# A minibinder on the strands and loops of a MaoC-like protein

The surface we are looking at belongs to a bacterial MaoC-like domain-containing protein, and it is a stretch of β-strands bordered by loops. The binder that covers it is a helical miniprotein of 78 residues. Everything I say about structures and binding comes from computation, and none of it was measured.

Here is the target: MASAKETFAALTIGKKVEVHKTVGETDIYLFAGITGDFARNHVDEEFMRRTRYGRRIAHGALLVGYMSRASTEICAGLDGTIVSYGFEKIRFPAAAFIGDTVTVTYEIVERDEVAMKAFSRVTCTTQHGDVVAVATHILKVVE

And here is the starting binder: GEALGLLSPEFKEKFKRLASEELAKVDTDAEAEDVLTPLLFKGWGKGEVKVSLDELLPVTDDIIEYYMPIFRARKAAQ

Predicted starting complex, target first:
């Protein structure tokens, strides 16, 4: 087993992954079902047709779930215990719609050697270049 | 404010054009604010604004503060 220090050493500045996910209607209704968040914005197409969005939009929190998937990928092959310590400054600058393919770009940009934390820039973009979610994600290596 | 200084002259010029186009399509303050932020983030995502996310967030506030009086003046003239 790699030590916590050895595991943390692998989380280097510049390490990056991209993951892709098309937003399915199934994604939205499964997320709504799990969380109970059936807000009209996500499930009522006729209501949303009358808004400036024109269509149902994905939950912001669903997009954070896609960010979490990317964090799993950046840890692929590592032996130690790595946990999600938190997300900071989450913003949803534009809406993601059913049928959009979201690319999550996850890049380690800062390290705290003492705390064994890696800070990553996380960006969700669509095939149209729209930024639909951003955050800083914090991974912590624990013993 | 000061955070607008983080934007290059080239990006400011592009943003001015794009913002003018989008603001012409909307009628309320809420709609206006909602179209400005995506434009900034799109430029950032393309690498046209080379700052950290922490640096970018105050820029969104400054963009809104700068453009909302312009938007309101235009609507008052209509």
């Amino acid at each position: 087993m790699a030590s916590a220090k050895e595991t943390f050493a692998a989380l280097t500045i510049g390490k990056k992954v991209e993951v892709h996910k098309t937003v399915g209607e199934t994604d939205i209704y499964l997320f709504a079902g799990i969380t109970g968040d059936f807000a009209r914005n996500h499930v009522d197409e006729e209501f949303m047709r009358r808004t400036r969005y024109g269509r149902r939009i994905a939950h912001g929190a669903l997009l954070v779930g896609y960010m979490s998937r990317a964090s799993t990928e950046i840890c692929a092959g590592l032996d130690g215990t790595i946990v999600s310590y938190g997300f900071e400054k989450i913003r949803f600058p534009a809406a993601a719609f059913i049928g959009d393919t979201v690319t999550v770009t996850y890049e380690i940009v800062e390290r705290d050697e003492v705390a064994m934390k890696a800070f990553s820039r996380v960006t969700c973009t669509t095939q149209h270049g729209d930024v639909v979610a951003v955050a800083t994600h914090i991974l912590k290596v624990v013993e | 404010g000061e955070a607008l200084g983080l934007l290059s002259p080239e990006f400011k010029e592009k943003f001015k054009r794009l913002a003018s186009e989008e603001l012409a399509k909307v009628d309320t303050d809420a709609e206006a604010e909602d179209v400005l932020t995506p434009l900034l983030f799109k430029g950032w995502g393309k690498g046209e604004v080379k700052v950290s996310l922490d640096e970018l967030l105050p820029v969104t506030d400054d963009i809104i503060e700068y453009y909302m009086p312009i938007f309101r003046a235009r609507k008052a003239a209509q």

On the target, the strands contribute Arg121, Thr123, Thr125 and Val134 to Thr136. The loops add Arg52 and Tyr53, Lys89 to Arg91, Pro93, Ala94, and His128 to Val131. At each step, a script made one or more swaps in the best binder so far, which I will call the template.

## Along helices 3 and 4

We began with lysine in place of Pro38, in the binder's helix 3. This variant was expected to bind less tightly than the template. Lysine usually suits a helix better than proline does, but neither design could be placed on the target with confidence, so I had no contacts to explain the result.

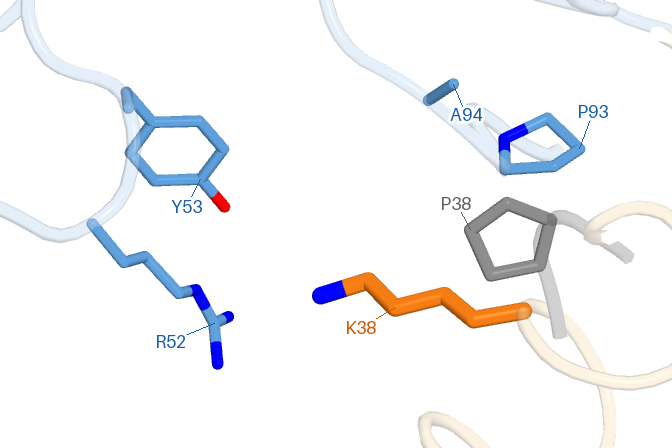
Lysine in place of Pro38 with the target's Arg52, Tyr53, Pro93 and Ala94, the old side chain in gray, the new one in orange and target residues in blue. Dashes in these pictures mark polar contacts in a single prediction; only those that persist from model to model count as bonds in the text.

Next came asparagine in place of Asp54, in helix 4, and predicted binding was weaker. The swap removed a negative charge while keeping nearly the same shape. The charge may have mattered, although both poses were too uncertain to show a partner for it.

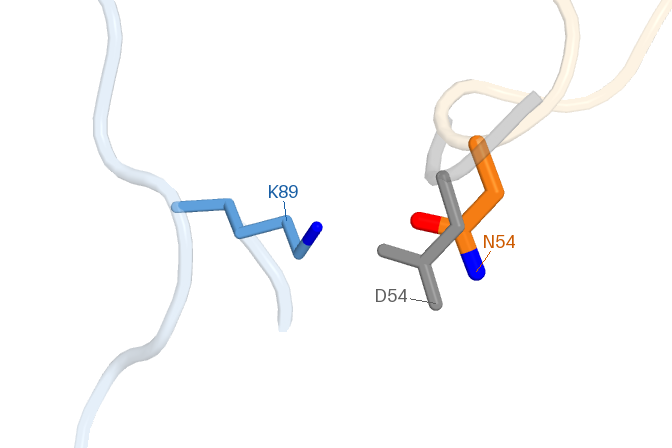
Asparagine in place of Asp54, with the target's Lys89.

With isoleucine in place of Met68, also in helix 4, my guess from the models was that binding strengthened. The binder now had a credible pose, yet Ile68 made no consistent contact with the target. Any benefit was probably indirect, perhaps through the binder's own packing. This design became the template.

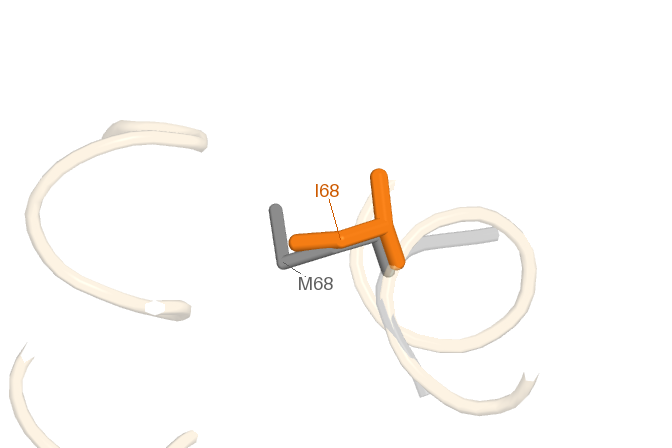
Isoleucine in place of Met68, with no target residue near enough to draw.

The variant with glutamate in place of Asp34, in helix 3, was expected to hold the target less tightly. Asp34 had no regular partner on the target, and with the side chain one carbon longer the pose became uncertain again. The contacts did not tell me why.

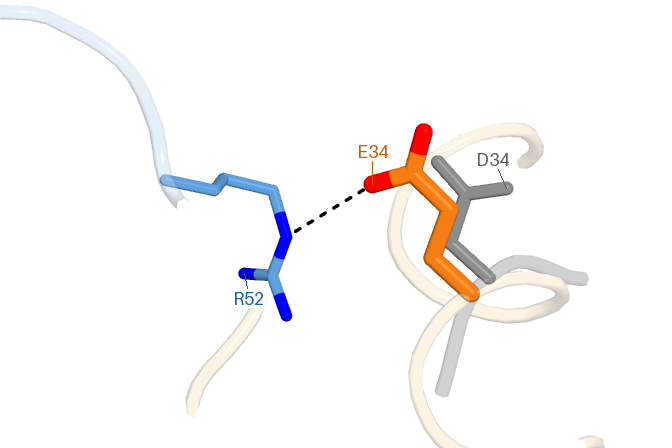
Glutamate in place of Asp34, with the target's Arg52.

One step then combined leucine in place of Thr37, leucine in place of Phe41, aspartate in place of Val51 and glutamine in place of Leu57. Predicted binding was far weaker. In the template, Thr37 rested on the target's Pro93, Phe41 covered Pro93, Val131 and Val134, and Leu57 lay against Lys89 and Arg91. Val51, in a binder loop, had no lasting contact. The variant had no reliable pose. Disturbing so much packing could account for that, but I could not blame any single swap.

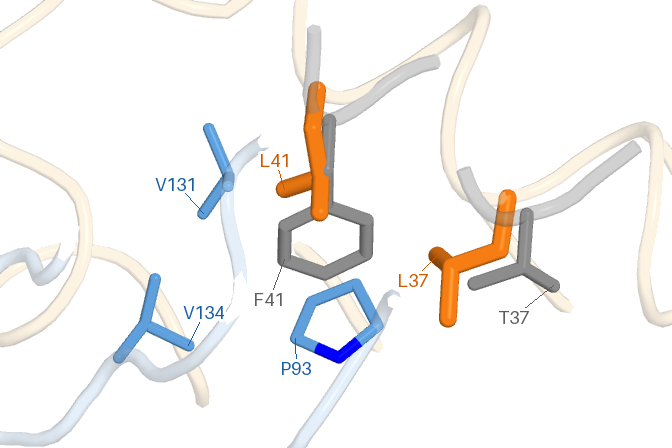
Leucine in place of both Phe41 and Thr37, with the variant laid onto the earlier design's pose beside the target's Pro93, Val131 and Val134.

## The face of the strands

For valine in place of Gly45, in helix 3, my reading of the models was that binding strengthened greatly. Glycine had only grazed the target's Val131, whereas valine packed against Thr123, Thr125 and Val131. Threonine carries a methyl group, so these three can offer a fairly nonpolar seat, and valine seems to have filled space that glycine left empty.

Other contacts shifted too. The binder's Trp44 gained a backbone hydrogen bond to the target's Arg121, and its Leu53 reached Lys89. Meanwhile, the binder's Thr37 left Pro93, and its Lys42 lost contact with His128 and Gly129. Val45 went into the template.

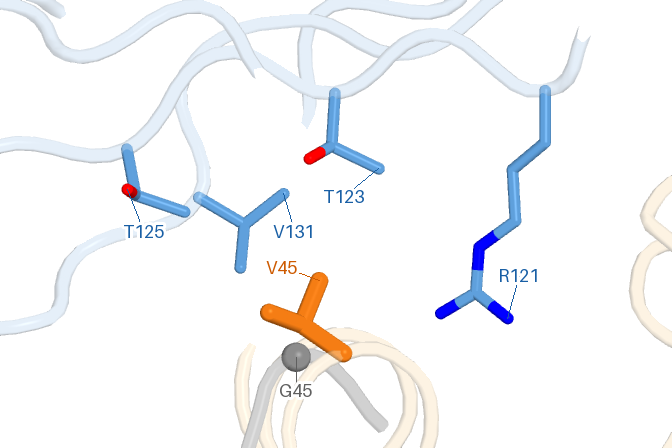
Valine in place of Gly45, with the target's Arg121, Thr123, Thr125 and Val131.

Putting alanine in place of Leu53, in helix 4, gave a variant expected to bind far less tightly. Leucine had lain across the target's Lys89, Val134 and Ala135, and with alanine the binder could no longer be positioned reliably. A lone methyl group was presumably too small to cover that patch.

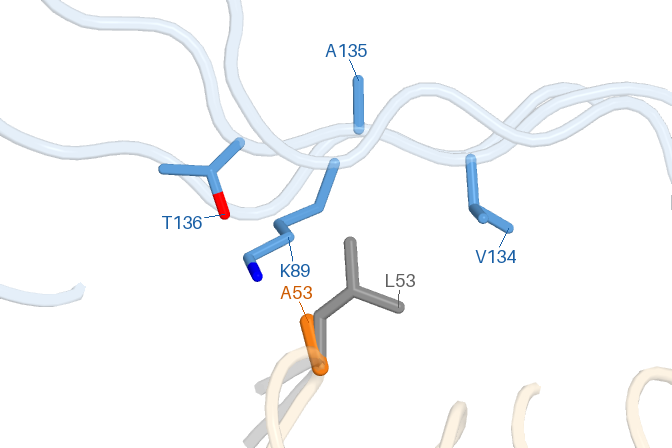
Alanine in place of Leu53, with the target's Lys89, Val134, Ala135 and Thr136.

After valine in place of Phe41, computed binding was much weaker. The phenyl ring had bridged the target's Pro93, Val131 and Val134, and without it the pose was uncertain. Valine is hydrophobic too, so I inferred that this spot needed reach and a broad face as well.

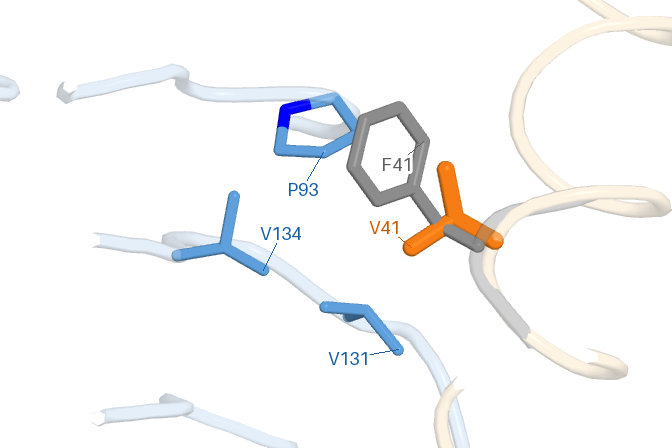
Valine in place of Phe41, with the target's Pro93, Val131 and Val134.

The next step brought glutamate in place of Asp34, alanine in place of Pro38, tyrosine in place of Leu53 and isoleucine in place of Val59. My guess from the calculations was that together they strengthened binding.

The binder's new Tyr53 kept leucine's packing on Lys89, Val134 and Ala135 and added a hydrogen bond to the Lys89 backbone. In this template Asp34 already formed a salt bridge with the target's Arg52. Glu34 kept it, and also packed against and hydrogen-bonded to the target's own Tyr53. Ala38 brushed Pro93, as proline had, and now Ala94 too. Position 59, in helix 4, had no steady contact either way. Elsewhere, the binder's Thr37 and Lys42 recovered their lost contacts, while Trp44 gave up its bond to Arg121.

All four swaps were carried forward. Glu34 had fared poorly alone in an earlier template, so either its context mattered or the other swaps made up for it.

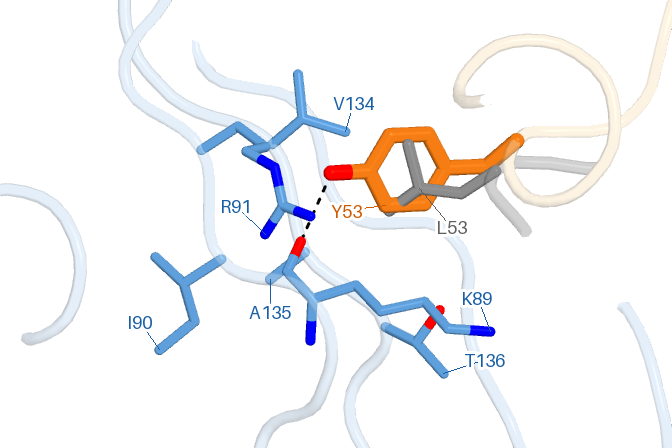
Tyrosine in place of Leu53, with the target's Lys89, Ile90, Arg91, Val134, Ala135 and Thr136.

## The loops around Arg52 and Asp130

With leucine in place of Glu31, in helix 3, the binder was expected to bind far less tightly. Both side chains packed against the target's Arg52, and the only contact lost was between the binder's Glu34 and the target's Tyr53, where the packing disappeared. That seemed little for so large a drop. I suspected that a negative charge near the arginine helped, even without a salt bridge from Glu31.

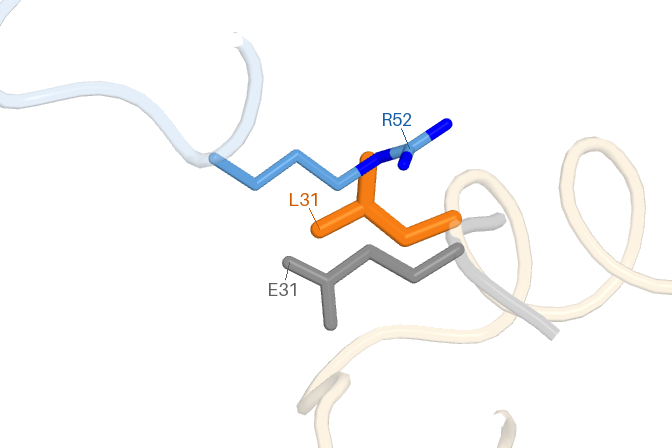
Leucine in place of Glu31, with the target's Arg52.

Then came aspartate in place of Ala30, lysine in place of Ala38, alanine in place of Val45 and leucine in place of the binder's Tyr53. Modelled binding was weaker. In helix 3, Asp30 gained a faint contact with the target's Arg52 and Lys38 leaned on Ala94, but Ala45 only skimmed Arg121, Thr125 and Val131 where valine had packed closely. Leu53 kept its packing and lacked the bond to the Lys89 backbone. The binder's Glu34 also let go of the target's Tyr53, although Trp44 regained its bond to Arg121. The losses apparently outweighed the gains, but I could not divide the cost among the swaps.

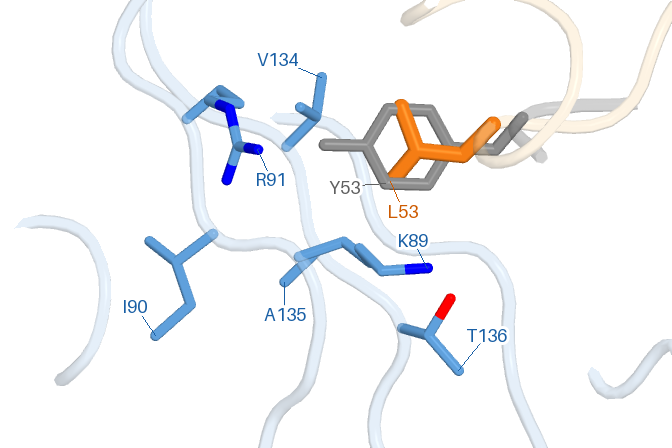
Leucine in place of the binder's Tyr53, with the target's Lys89, Ile90, Arg91, Val134, Ala135 and Thr136.

For tyrosine in place of Lys42, in helix 3, I took the models to mean that binding weakened. Lysine had done three jobs on one target loop: a hydrogen bond to the His128 backbone, packing on Gly129 and a salt bridge with Asp130. Tyrosine kept only the packing, which suggested that the charged amino group was the valuable part.

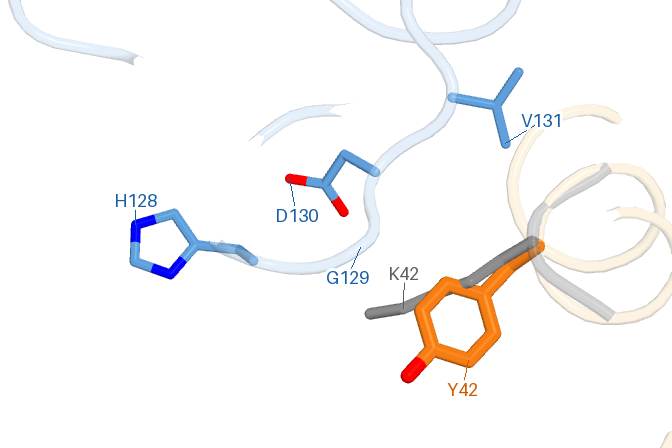
Tyrosine in place of Lys42, with the target's His128, Gly129, Asp130 and Val131.

The variant with glutamate in place of Lys42 was also expected to bind less tightly. It lost all three interactions and put a negative charge close to the target's Asp130, where repulsion was likely. The binder's Glu34 stopped packing on the target's Tyr53 as well. Both swaps at position 42 pointed to a preference for positive charge.

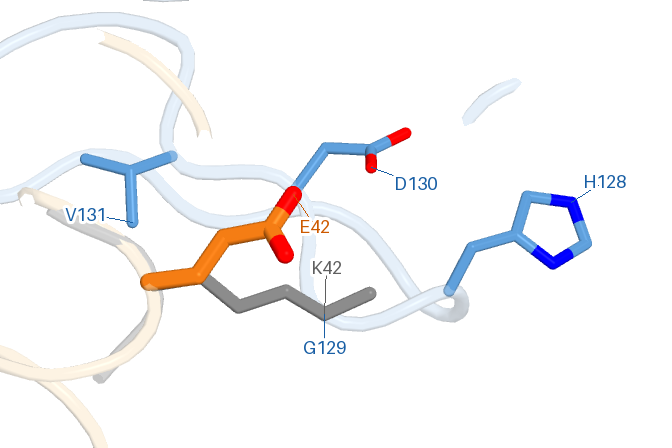
Glutamate in place of Lys42, with the target's His128, Gly129, Asp130 and Val131.

After isoleucine in place of Val35, in helix 3, predicted binding was about the same. Valine had only just reached the target's Arg52, and isoleucine made no consistent contact, so there was probably little at stake. The template kept its valine.

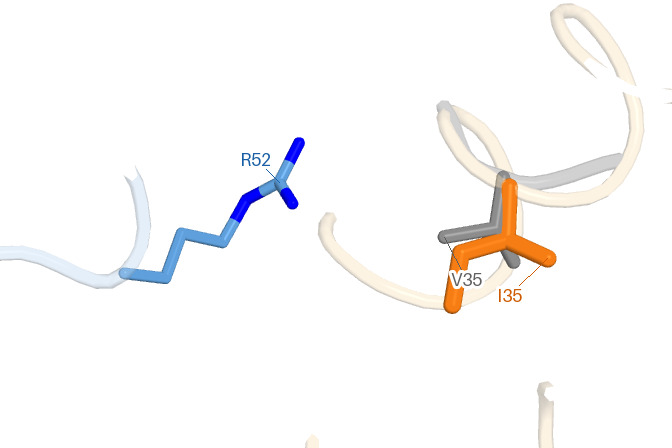
Isoleucine in place of Val35, with the target's Arg52.

## The patches on either side of Val134

With tryptophan in place of Phe41, my guess from the models was that binding weakened. Tryptophan retained the packing on the target's Pro93, Val131 and Val134 and even added Arg91, so the contacts alone did not explain it. Perhaps the larger ring fitted less comfortably, just as valine had seemed too small.

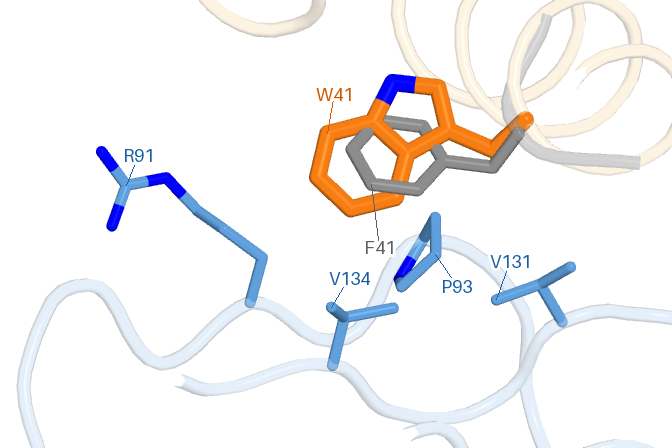
Tryptophan in place of Phe41, with the target's Arg91, Pro93, Val131 and Val134.

Glutamine in place of the binder's Tyr53 gave a variant expected to bind far less tightly. Glutamine kept the hydrogen bond to the target's Lys89 backbone, added one to Thr136 and still touched Ala135, but it no longer packed on Lys89 or Val134. Along helix 3, Glu31 gained a salt bridge with Arg52 and Trp44 its bond to Arg121, while Glu34, Thr37 and Lys42 each lost a contact. The new polar interactions apparently could not replace the nonpolar cover of the ring.

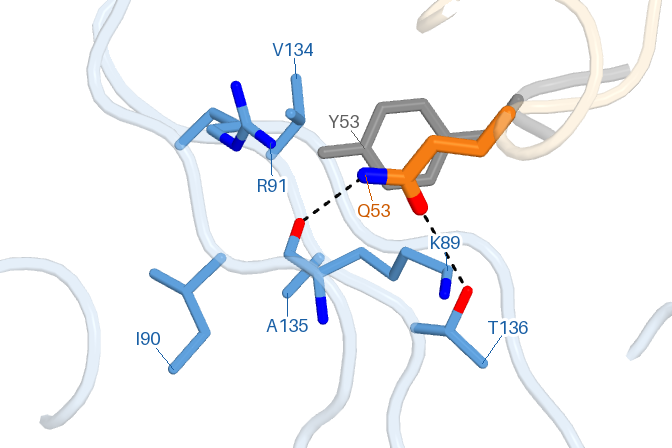
Glutamine in place of the binder's Tyr53, with the target's Lys89, Ile90, Arg91, Val134, Ala135 and Thr136.

With lysine in place of the binder's Tyr53, predicted binding was far weaker, and no dependable pose remained. A flexible, positive side chain was probably a poor match for a partly nonpolar patch flanked by the target's Lys89 and Arg91.

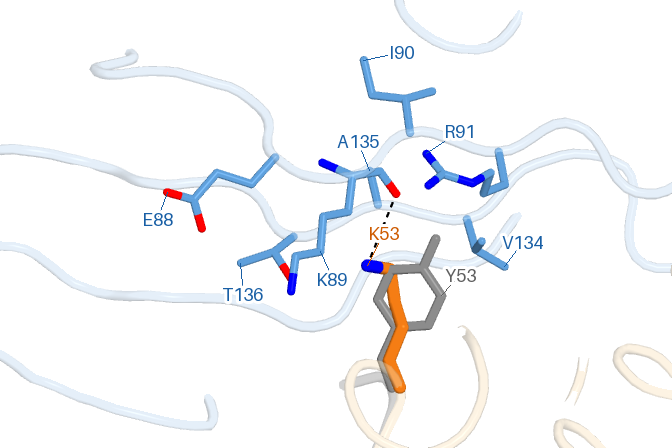
Lysine in place of the binder's Tyr53, with the target's Glu88, Lys89, Ile90, Arg91, Val134, Ala135 and Thr136.

For phenylalanine in place of the binder's Tyr53, my reading of the calculations was that binding weakened. The ring still packed on the target's Lys89, Val134 and Ala135, but the hydrogen bond to the Lys89 backbone was gone. Since only the hydroxyl had been removed, this was good evidence that it contributed. The cost was smaller than with glutamine, so packing appeared to matter more.

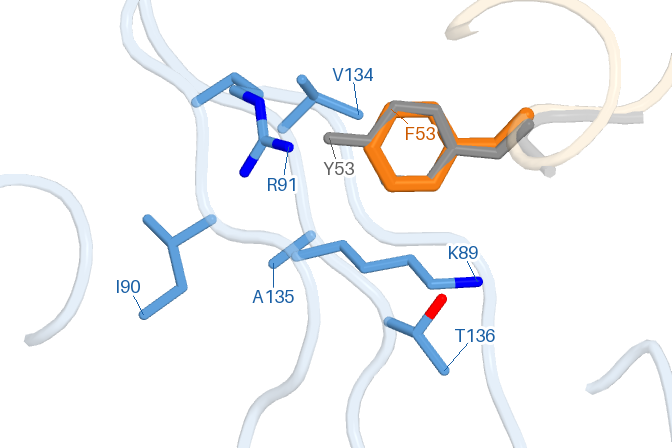
Phenylalanine in place of the binder's Tyr53, with the target's Lys89, Ile90, Arg91, Val134, Ala135 and Thr136.

## What this surface asks of a binder

The best design overall carried Glu34, Ala38, Val45, Tyr53, Ile59 and Ile68. It had a confidently modelled interface and was predicted to bind far better than the starting binder.

Here is its sequence: GEALGLLSPEFKEKFKRLASEELAKVDTDAEAEEVLTALLFKGWVKGEVKVSYDELLPITDDIIEYYIPIFRARKAAQ

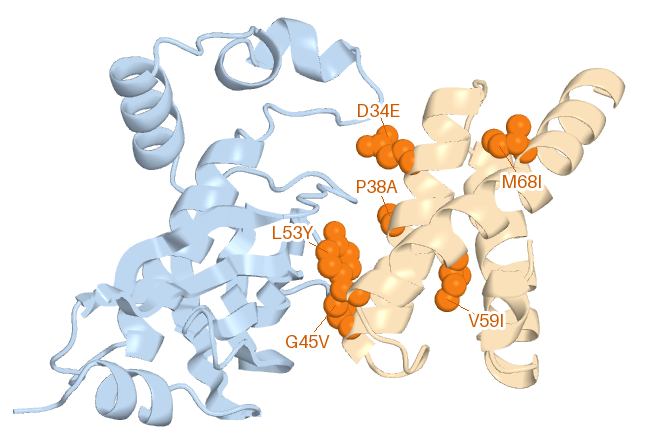
The whole final complex, with the target in pale blue, the binder in pale orange and the side chains that differ from the start as orange spheres.

The predictions favored a nonpolar center with closely matched side chains. That meant phenylalanine at binder position 41 over the target's Pro93, Val131 and Val134, and valine at 45 against Thr123, Thr125 and Val131. At 53 they favored tyrosine, which both covered Lys89, Val134 and Ala135 and bonded to the Lys89 backbone. The binder's Thr37 on Pro93, Trp44 on Arg121, Thr123 and Val134, and Leu57 on Lys89 completed the packing, though none was varied alone. Ile68 seemed to help from outside the interface.

Around that center, they favored complementary charge: the binder's Lys42 facing Asp130, its Glu31 and Glu34 beside Arg52, and its Asp54, which in the final model formed a salt bridge with Lys89.

What they argued against was making position 41 smaller or larger, leaving 45 without a side chain, putting alanine, glutamine or lysine at 53, and giving up the charge at 31, 42 or 54. Added contacts were no guarantee of tighter predicted binding, which on this target seemed to depend most on the size and chemistry of a few side chains.